# Reshaping an antibody against ribonuclease VapC

The antibody covers a patch of ribonuclease VapC formed mainly by the C-terminal part of the chain, where a helix rich in charged residues leads into a short strand and a loop. Small hydrophobic surfaces lie among the charges.

Target sequence: MLNARYLVDKSAFARKSHPDVARVIDPLIATGSLARCGIFELEVFYSARNAEELDNDRRDLSLALPLADTRQDDFERAADYLGLLAKRGLHRSVPIPDLVLAAVAERSGLTVLHYDRDFEALRAVVGLDAEWVMPQGSVP

Starting antibody Fv: VH: EVQLQQSGPELVQPGASVKISCKTSGYTKGWQDMHWVKQSHGKSLEWIGGIYKVSEVISYKQSFKDKATLTVDKSSSTAYMELNSLTSEDSAVYYCATKGFLYWGQGTLVTVSA VL: DILLTQSPAILSVSPGERVSFSCRASQSVDRSLHWFQQRINGSPRLLIEYAKILASGIPSRFSGSGSGTDFTLTINSVESEDIADYYCQQTESLPWTFGSGTKLEIK

The predicted pose of the binder on its target:
């Protein structure tokens, strides 16, 4: 049973060096309340500057964050999201990783923790449960 | 549907404090973010600040940092804004809004009498 | 602070006409620009979020466009119930700010 309440997006996690973001994220990590999923991990690894950094990131994430499983059903749900977004001309505005992350969060009963306005399109169009880690515009 | 119910109008003297409440109904999952907005008579809207219920992260517009205090009672899911050291400049309608600015309260009129 | 300039201050049109509201930002707000309606004695009502996303329950005669600094709200066929003040808001940068508003009058 997953004890987490949040599923982290890279947009929030990438800003964890900012003191105000750390004040939100660090307690969630300490209590096991912040989960990761596969697509988030791939985005973090993709941003690594070399193999050593990637290996460190893989180790650090697996020790710090409980895993929310990804299933084929999540891709099917992400396709449903695309259909709803397309009705409003927004299907090219939301990156595929964000769609998959949102689907995992919905099925797992988790709130997406982010710092990316693209999740506002998903919130508005599909009713995604999502929360800004900090108010939009408060950190670079 | 979703409704935000604010506490009633306040007529107060200069120097006093007032605490305005905001509570949701018809919102099965509950609110996550709550924002407060000031509207002086016949004028535009001014964002005061916002509070996130779970994290309790608070952000204020700088001009309101010493004027307003945002809090939440997690057990009742009630958001509060306290305005201190009231002057005639604080006479306005105050709104709460949630889920960004999708749902708004009915407004609370605060009148500071000279 | 990002200044939002709405023009004109008052729009006066006949029922059924197309009307457009202008909002200009003092610096880019990307797409983080939202539109609200406020009827007399009413609370603000979200119409459009993020420049062009129609809010739930808002009639399709309303639409939004623009990005960066220049934004437009359009009503393609004005109805008498549309008599209201209209405000733009940016959420790109703190503090979040609102425009001064445009009043819509129906002849």
């Amino acid at each position: 049973m997953l004890n987490a309440r949040y599923l982290v997006d890279k947009s929030a996690f990438a800003r964890k060096s900012h003191p105000d973001v750390a004040r939100v994220i660090d307690p969630l990590i300490a209590t096991g309340s912040l989960a990761r999923c596969g697509i988030f991990e791939l985005e973090v690894f993709y941003s690594a500057r070399n193999a050593e950094e990637l290996d460190n990131d893989r180790r650090d994430l697996s020790l710090a964050l409980p895993l929310a499983d990804t299933r084929q059903d999540d891709f099917e749900r992400a396709a449903d999201y695309l259909g709803l977004l397309a009705k409003r001309g927004l299907h090219r505005s939301v990156p595929i990783p964000d769609l998959v992350l949102a689907a995992v969060a919905e099925r797992s009963g988790l709130t997406v923790l982010h710092y990316d306005r693209d999740f506002e399109a998903l919130r508005a169009v599909v009713g995604l449960d999502a929360e800004w880690v900090m108010p939009q515009g408060s950190v670079p | 549907e979703v409704q935000l119910q604010q506490s009633g109008p306040e007529l107060v003297q200069p120097g006093a404090s007032v605490k305005i409440s905001c509570k949701t109904s018809g919102y099965t999952k509950g609110w996550q973010d709550m924002h407060w907005v000031k509207q002086s008579h016949g004028k535009s809207l001014e964002w005061i600040g916002g509070i996130y219920k779970v994290s309790e992260v608070i952000s204020y517009k700088q001009s309101f940092k010493d004027k307003a205090t945002l809090t939440v009672d997690k057990s009742s899911s009630t958001a509060y804004m306290e305005l201190n050291s009231l002057t005639s400049e604080d006479s306005a309608v105050y709104y709460c809004a949630t889920k960004g600015f999708l749902y708004w309260g009915q407004g609370t009129l605060v009148t500071v009498s000279a | 602070d990002i200044l939002l300039t709405q023009s004109p201050a008052i729009l006066s049109v006949s029922p059924g006409e197309r009307v457009s509201f202008s909002c200009r930002a003092s610096q880019s707000v990307d797409r983080s620009l939202h539109w609200f309606q406020q009827r007399i004695n009413g609370s603000p009502r979200l119409l459009i979020e993020y420049a062009k996303i129609l809010a739930s329950g808002i009639p399709s005669r309303f639409s939004g466009s623009g990005s960066g600094t220049d934004f437009t709200l359009t009503i393609n066929s004005v109805e008498s119930e549309d008599i209201a003040d209209y405000y733009c808001q940016q959420t790109e940068s703190l503090p979040w700010t609102f425009g001064s508003g445009t009043k819509l009058e129906i002849k």

Every structure and outcome here is a computer prediction, and no binding has been measured. Antibody residues are marked heavy or light and numbered sequentially along each chain; all other residues belong to the target. Each candidate is made from the running best, initially the starting antibody, and compared with it.

## The second CDR of each chain

The first candidate combines heavy Y52R, light S32T and light S93N. Heavy Tyr52 in CDR-H2 rests against Glu131, Trp132 and Pro135. Light Ser32 in CDR-L1 hydrogen-bonds to Arg117 and Gln136, while light Ser93 in CDR-L3 only grazes Gly137. Predicted affinity decreases sharply. The complex cannot be modelled reliably, so the new contacts are unknown. Losing the aromatic ring or crowding the serine site could be responsible, but the substitutions cannot be separated.

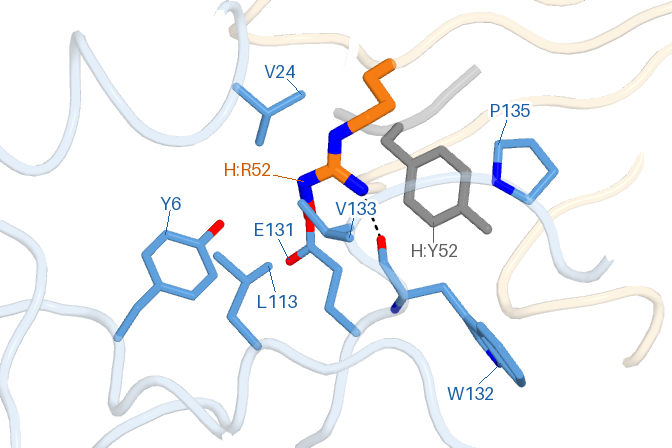
Heavy Y52R near Glu131, Trp132 and Pro135, with the old side chain in gray, the new one in orange and target residues in blue. Each close-up shows one of several predicted models, with close polar atoms joined by dashes; the text counts only contacts that most of the models share.

Light I53V shortens a CDR-L2 side chain that lies against Leu90 and Ala121. The result is a decrease in predicted affinity. Valine touches Ala124 instead of those partners, which suggests that isoleucine's extra carbon helps it span this hydrophobic patch.

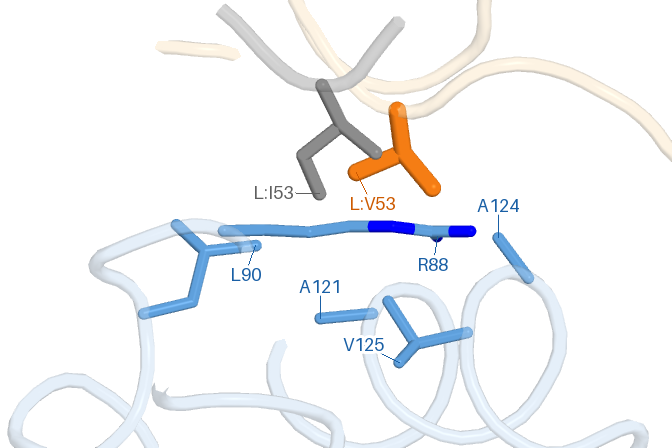
Light I53V with Leu90, Ala121 and Ala124.

Heavy V57L enlarges a CDR-H2 residue in contact with Met134. Predicted affinity is essentially unchanged, and the starting antibody remains the running best. Leucine meets Asp20 and Arg23 instead, while heavy Tyr52 loses touch with Glu131 and Trp132. The larger side chain seems to trade contacts without a net benefit.

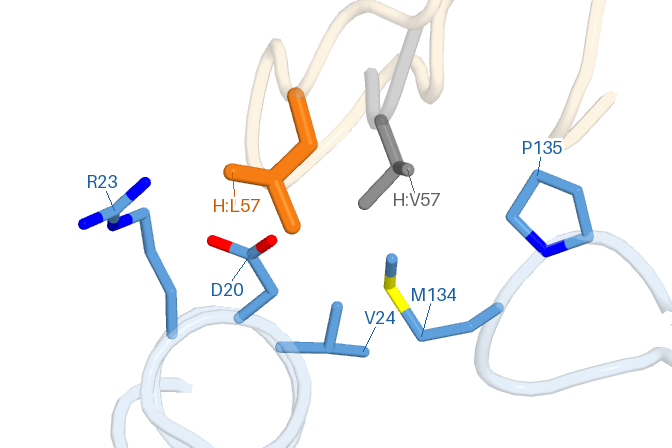
Heavy V57L with Asp20, Arg23 and Met134.

## CDR-H3 and the target's glutamates

Heavy G100R puts a long, positive side chain on a CDR-H3 glycine that has no stable contact with the target. Predicted affinity increases, making this the running best. The arginine forms salt bridges with Glu120 and Glu131 and hydrogen-bonds to the backbone of Ala130. Elsewhere, light Lys52 reaches Leu90, and heavy Tyr52 lets go of Glu131.

Arginine's guanidinium group can donate hydrogen bonds in several directions, which suits a site between acidic side chains. These bonds apparently outweigh the like charges now close together: heavy Arg100 near Arg123, and heavy Asp33 near Glu131.

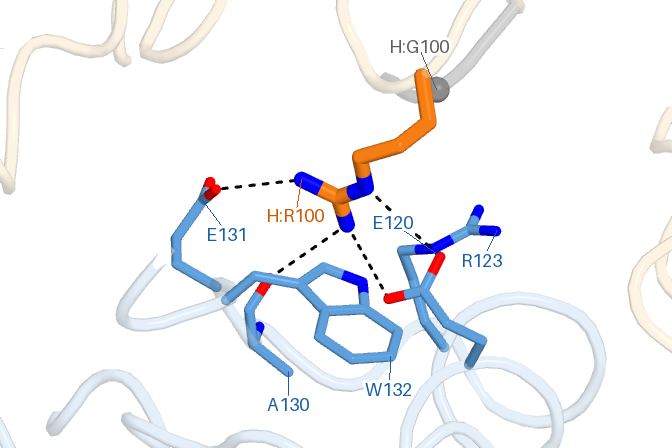
Heavy G100R among Glu120, Arg123, Ala130 and Glu131.

## CDR-L1 and Arg117

Light S32D introduces a negative charge where serine hydrogen-bonds to Arg117 and Gln136. Predicted affinity decreases. Aspartate makes a salt bridge with Arg117 and keeps the bond to Gln136, but light Glu92 loses its own salt bridge to Arg117, and light Asp30 stops lying against that arginine. Heavy-chain contacts shift too. The new bridge may simply displace existing interactions, so a salt bridge need not be a net gain.

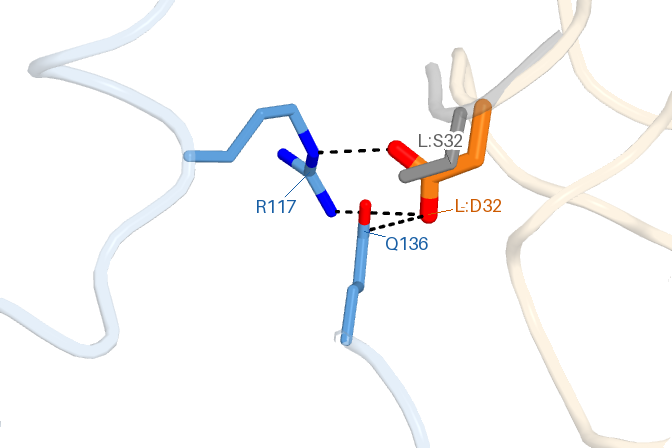
Light S32D with Arg117 and Gln136.

Light S32Q offers the serine's partners, Arg117 and Gln136, a longer, neutral amide. This brings a large decrease in predicted affinity. No trustworthy binding arrangement emerges to explain it, though glutamine may be too long for the space.

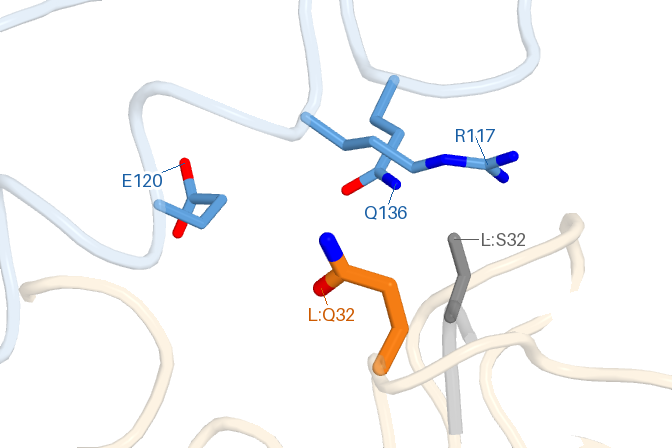
Light S32Q near Arg117, Glu120 and Gln136.

Next door, light R31K exchanges one positive residue for another at a position that only brushes Asp118. Predicted affinity holds about level, and the substitution is not kept. Lysine makes an equally faint contact with Arg117, while gains and losses elsewhere seem to cancel. Neither side chain appears to anchor the loop.

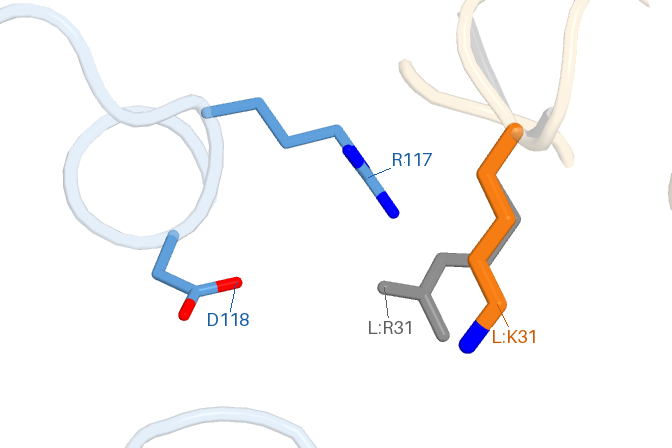
Light R31K beside Arg117 and Asp118.

Light S32P replaces the serine that bonds to Arg117 and Gln136 with a rigid ring. Predicted affinity decreases steeply, and the antibody can no longer be placed with confidence. Proline cannot donate hydrogen bonds and restricts the backbone, either of which might disrupt this site.

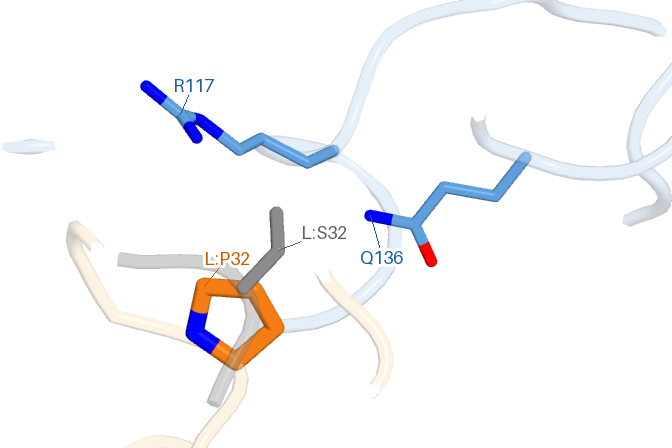
Light S32P with Arg117 and Gln136.

The next candidate joins heavy Y52F, light R31E and light S32D. Heavy Tyr52 now leans on Pro135, light Arg31 skims Asp118, and light Ser32 still bonds to Arg117 and Gln136. Predicted affinity increases, and all three substitutions enter the running best.

Heavy Phe52 keeps the Pro135 contact, light Glu31 just reaches Arg117, and light Asp32 pairs with Arg117 while bonding to Gln136. Light Glu92 again loses its salt bridge, but heavy Lys99 gains one with Glu131, and heavy Val54 and Val57 pick up contacts with Glu131 and Pro135, respectively. Since light S32D was unfavorable alone, its companions probably compensate for it or change its effect. Removing a positive charge near Arg117 could help, as could removing the tyrosine hydroxyl, but this candidate isolates neither.

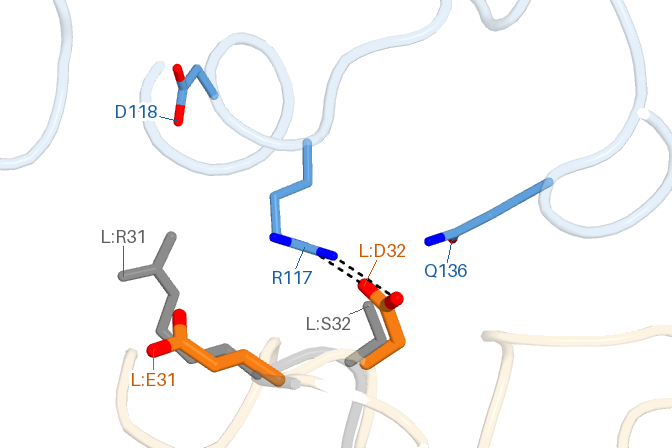
Light S32D and R31E with Arg117, Asp118 and Gln136.

## Charged residues across both chains

Heavy K99D reverses the charge of the CDR-H3 lysine that lies against Glu131 and forms a salt bridge with it. Predicted affinity increases, and this becomes the running best. The aspartate has no lasting contact with the target, so direct contacts do not explain the gain. One possibility is a better charge balance around neighboring heavy Arg100, which sits close to the positive Arg123.

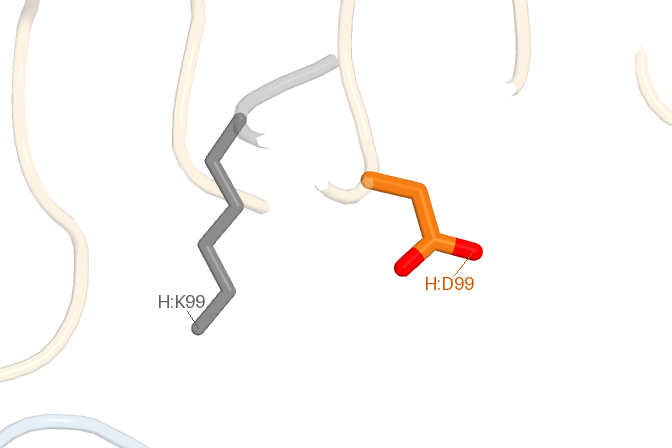
Heavy K99D, with the old antibody laid onto the new pose and no target residue close enough to be drawn.

Light E31R, K52S and W96Y are tried together. Light Glu31 lies along Arg117, light Lys52 in CDR-L2 touches Leu90, and light Trp96 in CDR-L3 rests on Gln136 and hydrogen-bonds to its backbone. For this combination, predicted affinity decreases. Light Arg31 gains a salt bridge with Asp118, but light Ser52 hardly reaches Leu90, and light Tyr96 retains only the hydrogen bond. Light Leu54 also loses its backbone hydrogen bond to Arg88. The reduced packing may cost more than the bridge returns, though no single substitution can be blamed.

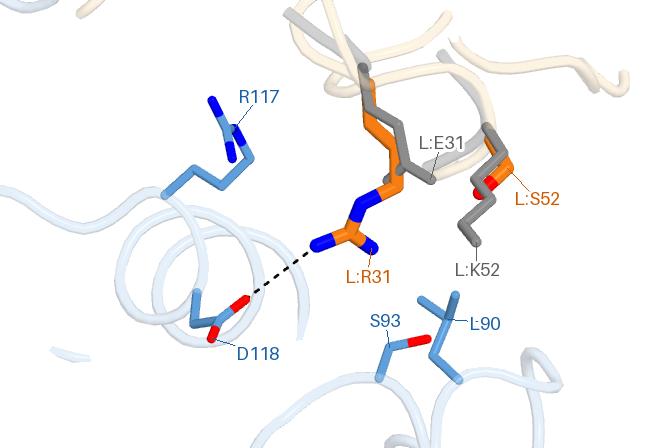
Light E31R and K52S with Leu90, Ser93, Arg117 and Asp118.

Another candidate carries heavy K29R, heavy F52Y and light D30N. Heavy Lys29 in CDR-H1 forms a salt bridge with Asp129, heavy Phe52 sits on Pro135, and light Asp30 forms a salt bridge with Arg117. A large decrease in predicted affinity follows. Both new heavy-chain residues keep their predecessors' contacts, but neutral light Asn30 scarcely meets Arg117, and heavy Arg100 loses its bridge to Glu131. Weaker charge pairing on both chains is a plausible cause.

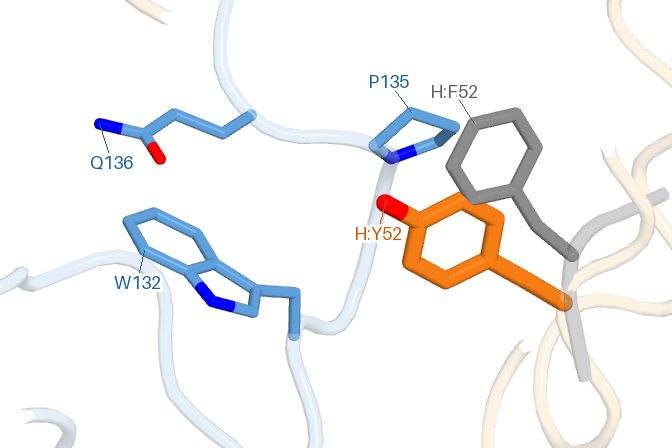
Heavy F52Y with Trp132, Pro135 and Gln136.

Light E49P removes a framework glutamate that forms a salt bridge with Arg123. Predicted affinity stays much the same, so the running best keeps the glutamate. Proline makes no persistent target contact, but heavy Asp99 now pairs with Arg123. An acidic residue on the other chain can apparently take over the job.

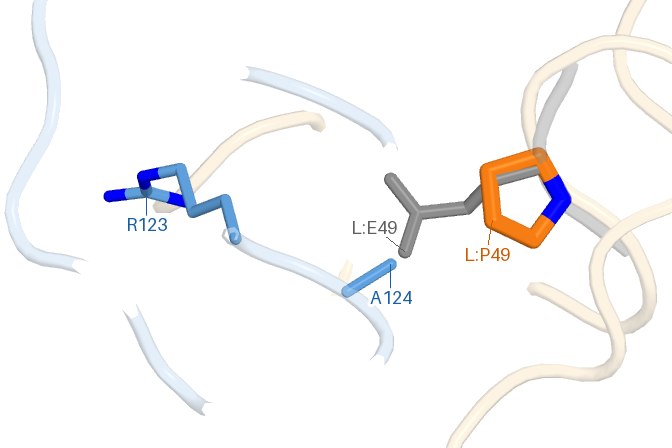
Light E49P near Arg123 and Ala124.

## The surfaces around Leu90 and Pro135

Light D32I, I53V and L94M make up the next candidate. Light Asp32 bonds to Arg117 and Gln136, light Ile53 spans Leu90 and Ala121, and light Leu94 in CDR-L3 touches Ser138. Together they decrease predicted affinity. Light Ile32 lies against Arg117 without polar bonds, light Val53 keeps only Leu90, and light Met94 preserves the Ser138 contact. The light Asp30 bridge to Arg117 and the light Leu54 bond to Arg88 also disappear. Valine's earlier showing makes it a suspect, but the lost polar bonds may matter too.

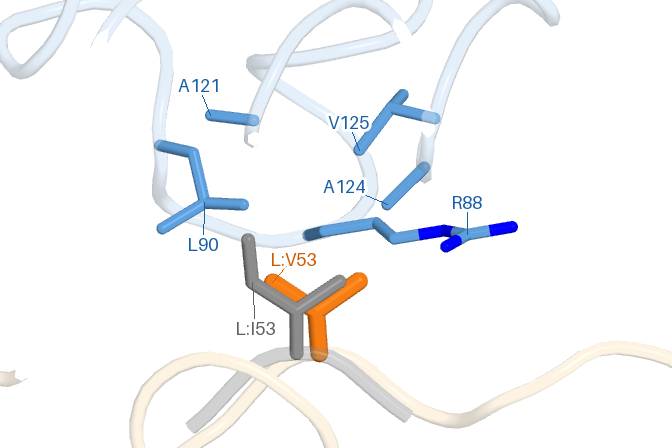
Light I53V with Arg88, Leu90 and Ala121.

Heavy F52Y, now on its own, adds a hydroxyl to the ring resting on Pro135. Predicted affinity decreases. Tyrosine keeps that contact, and heavy Gln32 and light Leu94 gain contacts with Glu131 and Gly137, yet heavy Arg100 again loses its salt bridge to Glu131. Both candidates that restore tyrosine lose this bridge, suggesting that the hydroxyl indirectly disturbs it in this background.

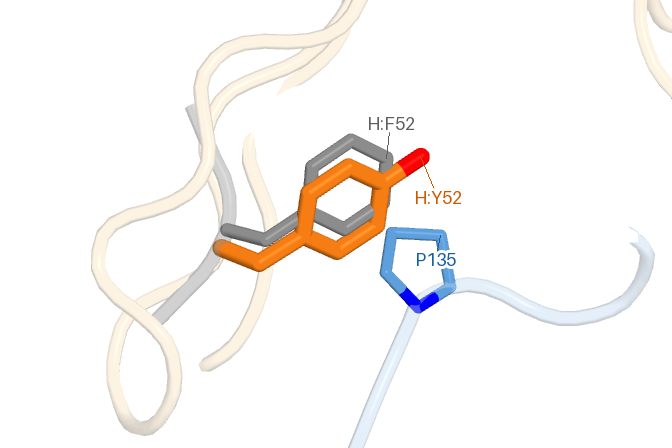
Heavy F52Y against Pro135.

Light I53E places a charge where isoleucine contacts Leu90 and Ala121. The decrease in predicted affinity is large. Glutamate still touches Leu90 but loses Ala121 and finds no salt bridge. Shielding a carboxylate from water without a charged partner is costly, which may explain why it fares worse than valine did.

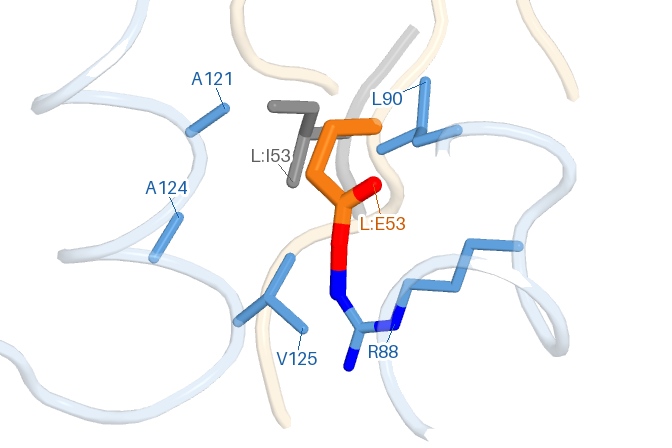
Light I53E with Arg88, Leu90 and Ala121.

## What the VapC surface favors

The best design overall carries heavy Y52F, K99D and G100R with light R31E and S32D. Its predicted affinity is far higher than that of the starting antibody, and its interface is modelled with confidence.

Final antibody Fv: VH: EVQLQQSGPELVQPGASVKISCKTSGYTKGWQDMHWVKQSHGKSLEWIGGIFKVSEVISYKQSFKDKATLTVDKSSSTAYMELNSLTSEDSAVYYCATDRFLYWGQGTLVTVSA VL: DILLTQSPAILSVSPGERVSFSCRASQSVDEDLHWFQQRINGSPRLLIEYAKILASGIPSRFSGSGSGTDFTLTINSVESEDIADYYCQQTESLPWTFGSGTKLEIK

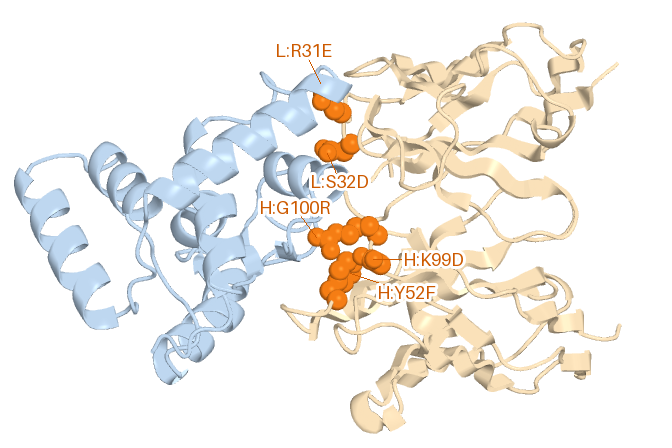
The whole final complex, with the target in pale blue, the antibody in pale orange and side chains that differ from the start as orange spheres.

The predictions favor arginine at heavy 100, reaching Glu120 and Glu131, with aspartate rather than lysine beside it at heavy 99. They favor an acidic CDR-L1 facing Arg117, although light Asp32 is supported only in combination with heavy Phe52 and light Glu31. Arg123 appears to accept an acidic partner from either chain.

Among the hydrophobic contacts, the predictions favor isoleucine at light 53 across Leu90 and Ala121, and phenylalanine over tyrosine at heavy 52 against Pro135. Light Trp96 on Gln136 and heavy Lys29 paired with Asp129 persist in the best design, though neither is tested alone.

The substitutions to avoid, by these predictions, are glutamine or proline at light 32 and valine or glutamate at light 53. A new salt bridge also deserves caution, because on this surface its value seems to depend on what happens to the contacts around it.